Designing a minibinder against a SocA-like Panacea domain protein

The surface this binder covers is a largely helical, hydrophobic patch with charged and polar side chains around its rim. It belongs to an antitoxin SocA-like Panacea domain-containing protein from Sutterellaceae, and the sequence here may be one domain of that protein.

Target: MTACEKAIRYLLAKMDEESGDVMTLPVLQKLLYYSQGFSLTMTGKPLFEEDFEVWQMGPVIPALFEKYGKEPGFRILNSSETGDPGLTADEKEGLDQVYLVYGQFSGWKLRDLVLADPLIAGAPIPSVIPKAAMRDAFLARLEVSGAYEADF

Starting binder, 77 residues: MKSFSNKNISESLLFLIGVLLFLIKRGQEDVVKKLLDSYLKRNKDKKEEVRKFFEDVILEVDDEETVKKFLEVLKSR

Folding the sequences together gives this model.
Amino acid sequence: MTACEKAIRYLLAKMDEESGDVMTLPVLQKLLYYSQGFSLTMTGKPLFEEDFEVWQMGPVIPALFEKYGKEPGFRILNSSETGDPGLTADEKEGLDQVYLVYGQFSGWKLRDLVLADPLIAGAPIPSVIPKAAMRDAFLARLEVSGAYEADF
Amino acid sequence: MKSFSNKNISESLLFLIGVLLFLIKRGQEDVVKKLLDSYLKRNKDKKEEVRKFFEDVILEVDDEETVKKFLEVLKSR
């Protein structure tokens, strides 16, 4: 499994455990977006290598439409898996915090959040979001809140 | 965490909450204090409202150790 596939499996399991709701691709893409931003700022490393692109509906990893875009309503049907996907403790902790903060929102609220995101709102459609631009944009959120620049 | 969905919270504040929780779990309380101090200083006219907000948010976290550590840091500010 790629690092992106491991993160997806973790988030699917988390949603199933926490709410029992079925994950959809639009929601998954947005949770992955925040998870990557969190990883880039808090660990200095990407959680996964895939880049996001700016599309009309917000940030997307295009390859995920090829993998998960076939189900009605873009539902992602979770399969039963019993093994550890191989994420580190720091990766799991980052995913847990992102899910805690952002996973509570409806798909509509998540859509509103990403479309208002300065990194997304001003970008050409389509365009690739470089990881460095993601890191800088997410760090700036700490600076806008009055937070100290991170030395992590 | 129902408190997030019922409030008109900025993206910057949402991200900050995630960062603070992560840092508390890693034992980086000094960094958490600095981030909270910076945020409170920028919002000095609303300090009690801000403290109440963070208290309400952290009490929704299902990890007693994280909650205790955060509340101790918050009370010292």

The binder's first helix lies across target F38, M42, V101, Y102 and L142. Its N-terminal loop reaches target L100, Q104 and F105, and its second helix runs near the target's C-terminal stretch. All structures and binding outcomes here are predictions drawn from modeled interfaces, not measurements. Each candidate adds mutations to the parent, the best design so far, and is compared with it. Mutations always refer to the binder.

1. The first candidate is L14E. Binder L14, in the first helix, rests against target V101, Y102, F105 and L113. On this prediction, L14E would make binding weaker. The model cannot place the binder reliably, so there are no new contacts to read. A carboxylate is costly to strip of water, and these neighbors probably offer too little in return. The parent stays.

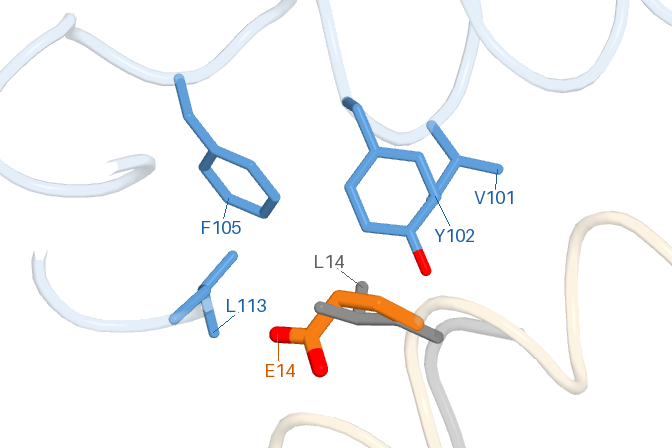
L14E beside target V101, Y102, F105 and L113; in the close-ups the old side chain is gray, the new one orange and target residues blue. In every panel, a dashed line is a polar contact in that particular model; the text goes by what most predictions agree on, which may be fewer bonds.

2. Next is L14E+L21K. L14 has the same hydrophobic neighbors, while binder L21 grazes target Q97 and L100. From what the model says, the pair likely diminishes binding greatly. Again no dependable complex emerges. The drop exceeds that for L14E alone, suggesting that lysine at 21 adds a cost, at least in this background. Neither mutation is kept.

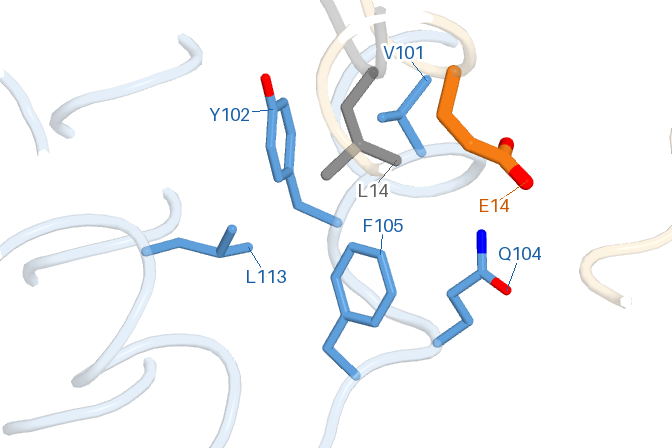
L14E with target V101, Y102, Q104, F105 and L113.

3. F4V+R42W changes two separate regions. Binder F4, in the loop, touches target V101 and Q104 and makes a backbone hydrogen bond to Q104; binder R42, in the second helix, meets target G146. For this pair, predicted binding to the target is lower. The binder's placement is uncertain. Valine may be too short, or tryptophan too bulky, but the effects cannot be separated. The parent is unchanged.

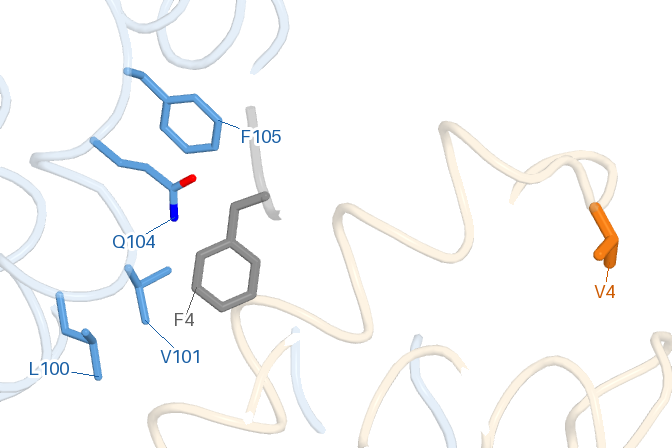
F4V, laid onto the parent's pose, with target L100, V101, Q104 and F105.

4. In G18A+K41E, binder G18 only brushes target F38, Q97 and V101, and binder K41 has no consistent partner. On this prediction, the pair would make binding much stronger. A18 now sits snugly against those same residues, while E41 still has no steady contact. Binder F15 adds contact with target G37 and a backbone hydrogen bond to Y102; binder R42 reaches target E143, and binder L35 leaves target A147. Alanine plausibly fills a small gap and favors the helix more than glycine does, though K41E may contribute too. This becomes the parent.

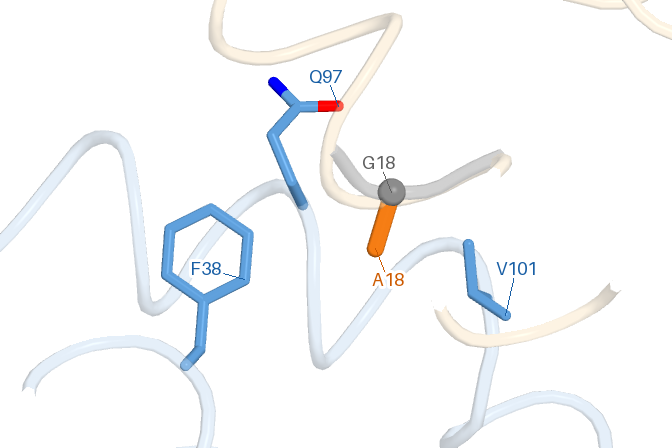
G18A with target F38, Q97 and V101.

5. I17L+V19Q alters the first helix. Binder I17 skims target V101, and binder V19 nestles against target F38, M42 and L142. From what the model says, the pair likely diminishes binding sharply. No trustworthy arrangement is found. Burying a polar amide among hydrophobic side chains is the likelier problem, although I17L is not tested alone. Both are dropped.

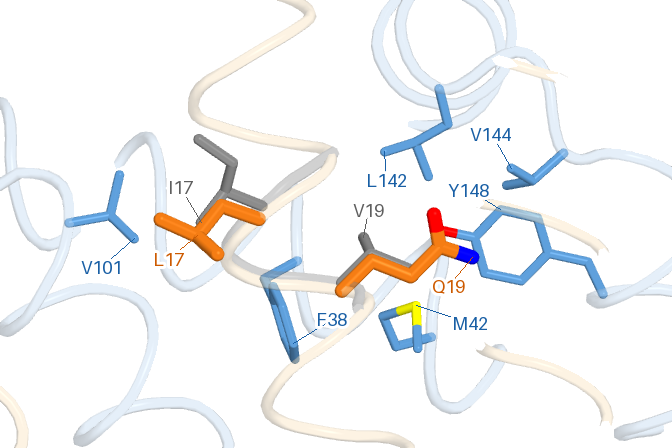
V19Q and I17L with target F38, M42, V101, L142, V144 and Y148.

6. F4L changes the loop phenylalanine, which in this parent touches target V101, Q104 and F105. For F4L, computed binding to the target is higher. L4 keeps only the V101 contact in this model, and binder E11 gains contact with target L113. The contacts do not readily explain the gain; perhaps leucine lets the loop settle more comfortably. F4L is carried forward.

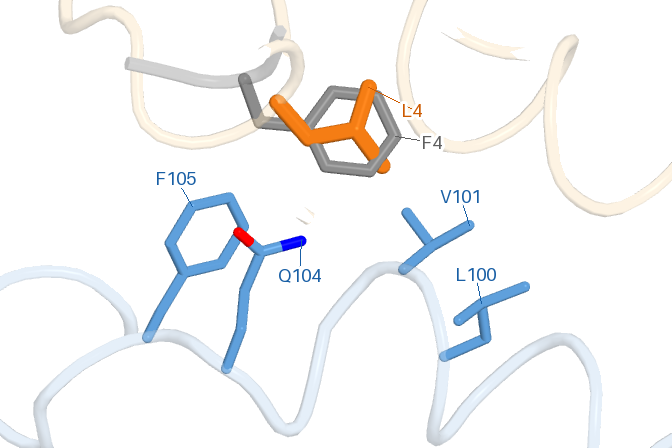
F4L with target L100, V101, Q104 and F105.

7. F15M replaces a ring surrounded by target G37, F38, T41, F138, R141 and L142, at a position with a backbone hydrogen bond to target Y102. On this prediction, F15M would make binding weaker. Methionine keeps that bond and touches target Y34, F38, Y102 and F138, but loses G37, T41, R141 and L142. Binder I17 gains target V101, while binder E11 loses target L113. A slender, flexible chain probably fills this pocket less well than a broad ring. The parent keeps F15.

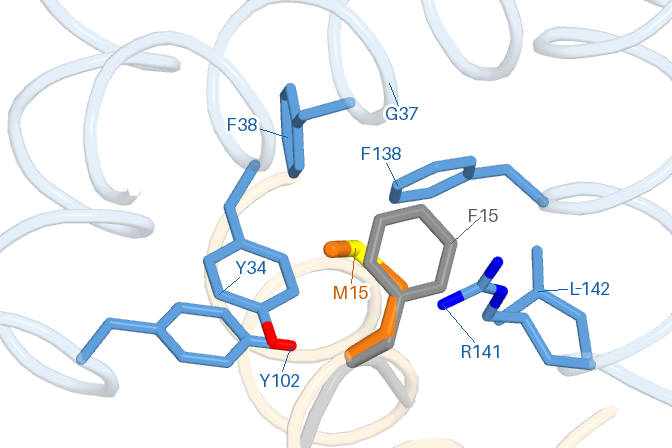
F15M with target Y34, G37, F38, Y102, F138, R141 and L142.

8. In V19Y+K34N, binder V19 contacts target F38, M42 and L142, and binder K34 forms a salt bridge with target D151. From what the model says, the pair likely diminishes binding substantially. Y19 loses F38, and N34 has no stable partner. Binder M1 also loses its backbone bond to target Q104, while binder L16 and L21 part from target L142 and Q97, respectively. An oversized ring may pry the helix away, but the missing salt bridge could matter too. The parent stands.

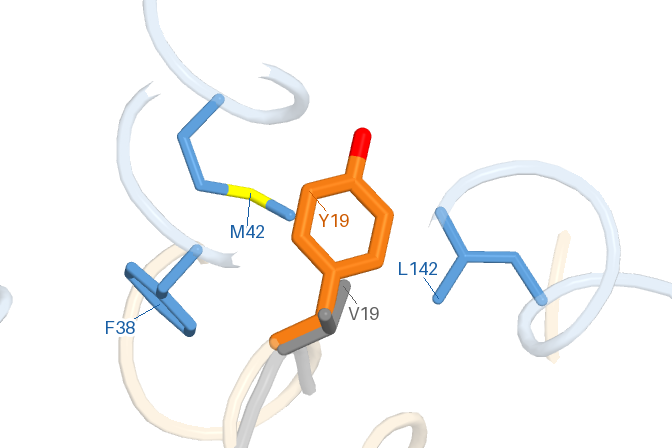
V19Y with target F38, M42 and L142.

9. K7W changes a binder loop lysine that makes only glancing contact with target K109. For K7W, modeled binding to the target is lower. The tryptophan finds no lasting partner, and the contacts leave the decline unexplained. A large hydrophobic group has little to offer without a surface to cover. It is not kept.

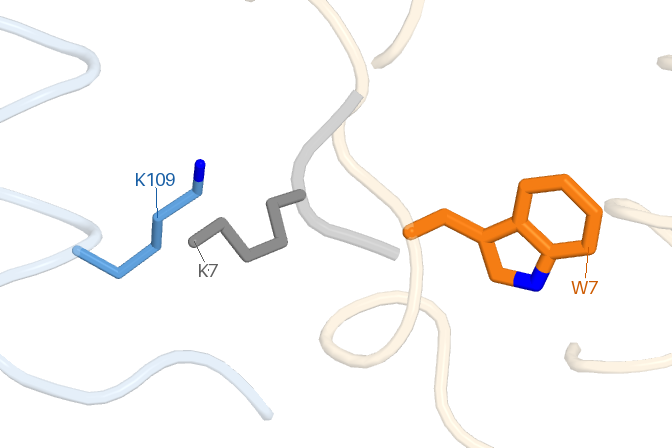
K7W with target K109.

10. F15V+L35F changes binder F15, in its pocket around target F38 and F138, and binder L35, which touches target V144. On this prediction, the pair would make binding far weaker. V15 merely grazes target V101, Y102 and L142, and F35 meets target G146. The binder shifts, bringing its V50 and F53 onto target F152 while its loop loses contacts with target V101 and Q104. As with methionine, an underfilled pocket is a reasonable inference, though L35F may share the blame. Both are discarded.

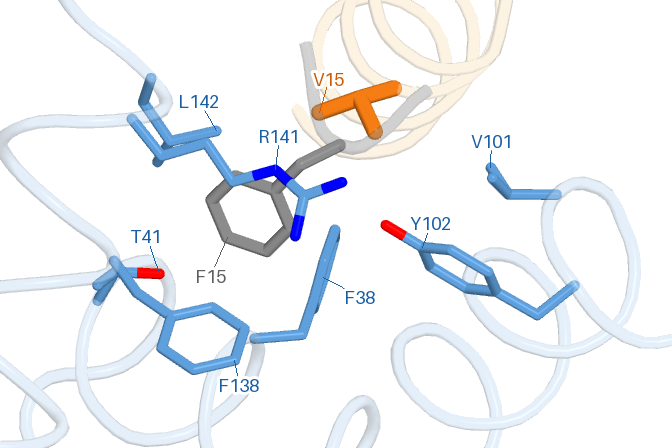
F15V with target F38, T41, V101, Y102, F138, R141 and L142.

11. In S5Q+F22Y, binder S5 lightly touches target Q104 and F105, while binder F22 lies against target F38, M42, E93 and G94. From what the model says, the pair likely enhances binding. Q5 hydrogen-bonds to Q104 and leans on F105. Y22 retains the ring's contacts and adds a hydrogen bond to target D90. Each seems to extend a polar group to a rim partner without sacrificing packing, and neither can be credited alone. This is the new parent.

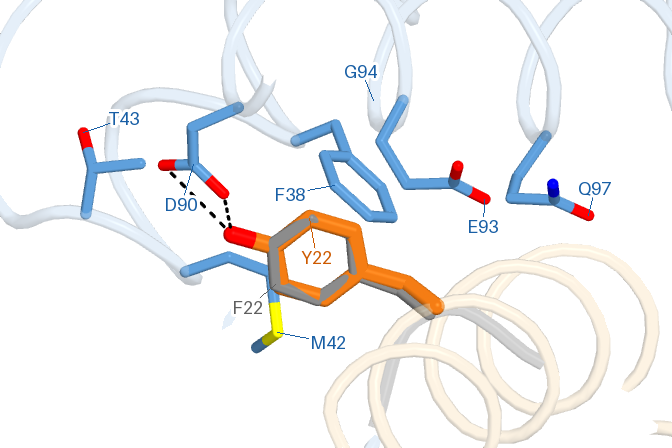
F22Y with target F38, M42, T43, D90, E93, G94 and Q97.

12. M1L+E11D comes next. Binder M1 touches target L100 and makes a backbone hydrogen bond to target Q104. Binder E11 contacts target Y34 and L113 and forms a salt bridge with R141, close to the like-charged D117. For this pair, predicted binding to the target is about steady. L1 keeps L100 but loses the bond; D11 gives up Y34 and L113 but keeps the salt bridge and the nearness to D117. The retained contacts may be the ones that matter most. The parent remains.

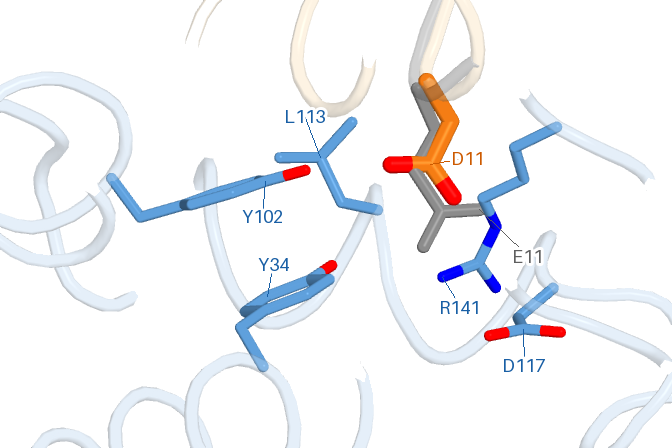
E11D with target Y34, Y102, L113, D117 and R141.

13. In S12A+L21H, binder S12 contacts target R141 and binder L21 contacts target Q97. On this prediction, the pair would make binding weaker. A12 still touches R141, and H21 hydrogen-bonds to Q97 and reaches target L100. Binder Y22 trades target G94 for Q97. These contacts do not account for the loss, a reminder that an added hydrogen bond need not bring a net gain. Neither mutation is adopted.

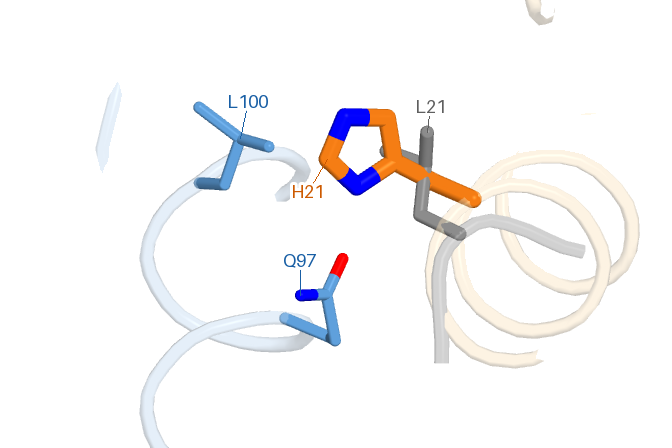
L21H with target Q97 and L100.

14. R26K changes the binder arginine that forms a salt bridge with target D90. From what the model says, R26K likely has little or no effect on binding. Lysine makes the same bridge, suggesting that the positive charge matters more than the group carrying it. The parent keeps R26.

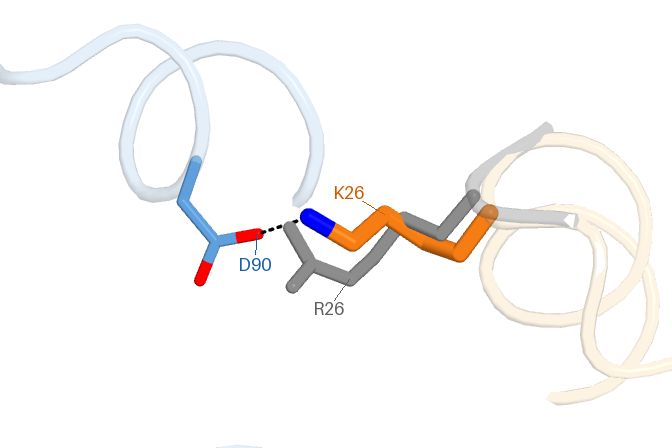
R26K with target D90.

15. S10W+N43Y changes binder S10, in the loop, and binder N43, in the second helix; neither has a consistent target contact. For this pair, computed binding to the target is much lower. W10 finds no partner, while Y43 hydrogen-bonds to target E143. The binder moves: its V61 meets target L100, and its M1 and L4 lose their hold on target L100, V101 and Q104. The added bulk may favor a poorer placement, though which mutation drives this is unclear. The parent is retained.

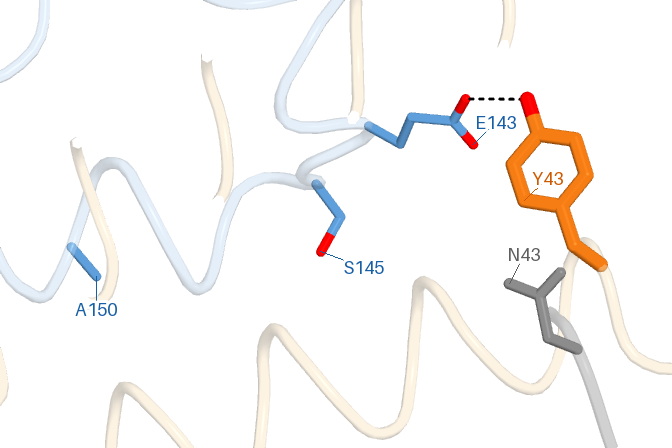
N43Y with target E143, S145 and A150.

16. In L13H+A18L, binder L13 has no regular partner, and binder A18 fits against target F38, Q97 and V101. On this prediction, the pair would make binding much weaker. H13 brushes target S145, and L18 adds target V98, but the binder is displaced. Its loop loses M1's contacts and the L4 contact with target V101, and makes new ones along target Q104 to S106. Leucine probably overfills a space suited to alanine, although L13H could also contribute. Both are left behind.

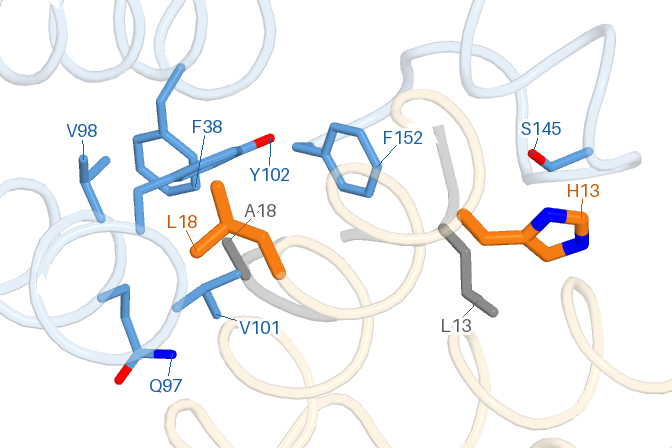
A18L and L13H with target F38, Q97, V98, V101, Y102, S145 and F152.

17. E11D now appears alone, shortening the binder glutamate that touches target Y34 and L113 and pairs with target R141. From what the model says, E11D likely leaves binding about the same. D11 loses Y34 and L113, hydrogen-bonds to target Y102, and keeps the salt bridge while remaining near target D117. As in candidate 12, either acid seems able to serve R141. The parent is unchanged.

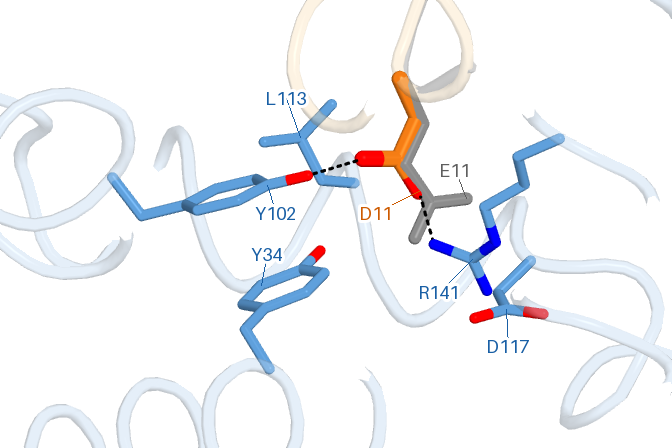
E11D with target Y34, Y102, L113, D117 and R141.

The best design overall is candidate 11, carrying F4L+S5Q+G18A+F22Y+K41E. Its interface is modeled with confidence, and its predicted binding is far stronger than the starting binder's.

Final binder: MKSLQNKNISESLLFLIAVLLYLIKRGQEDVVKKLLDSYLERNKDKKEEVRKFFEDVILEVDDEETVKKFLEVLKSR

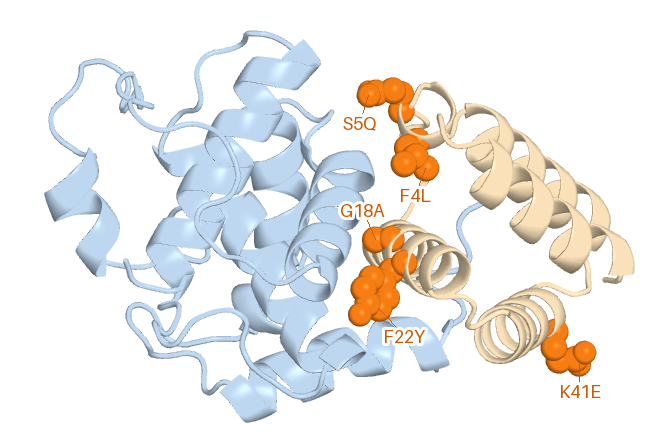
The final complex, with the target pale blue, the binder pale orange and side chains that differ from the start as orange spheres.

What does this target want? The predictions favor a helix with closely fitted hydrophobic side chains: leucine at binder position 14 against target V101, Y102, F105 and L113; phenylalanine at 15 in the pocket around target F38 and F138; alanine at 18 against target F38, Q97 and V101; and valine at 19 against target M42 and L142. The evidence for 18 and 19 comes only from paired mutations.

At the rim, they favor leucine over phenylalanine at binder position 4 and, taken together, glutamine at 5 for target Q104 and tyrosine at 22 for target D90. Either acid at binder 11 can pair with target R141, and either arginine or lysine at binder 26 with target D90. The predictions argue against a negative charge at 14 or a smaller side chain at 15 and, less certainly, against polar or bulky residues at 19, extra bulk at 18, and large aromatics at loop positions with nothing to rest against.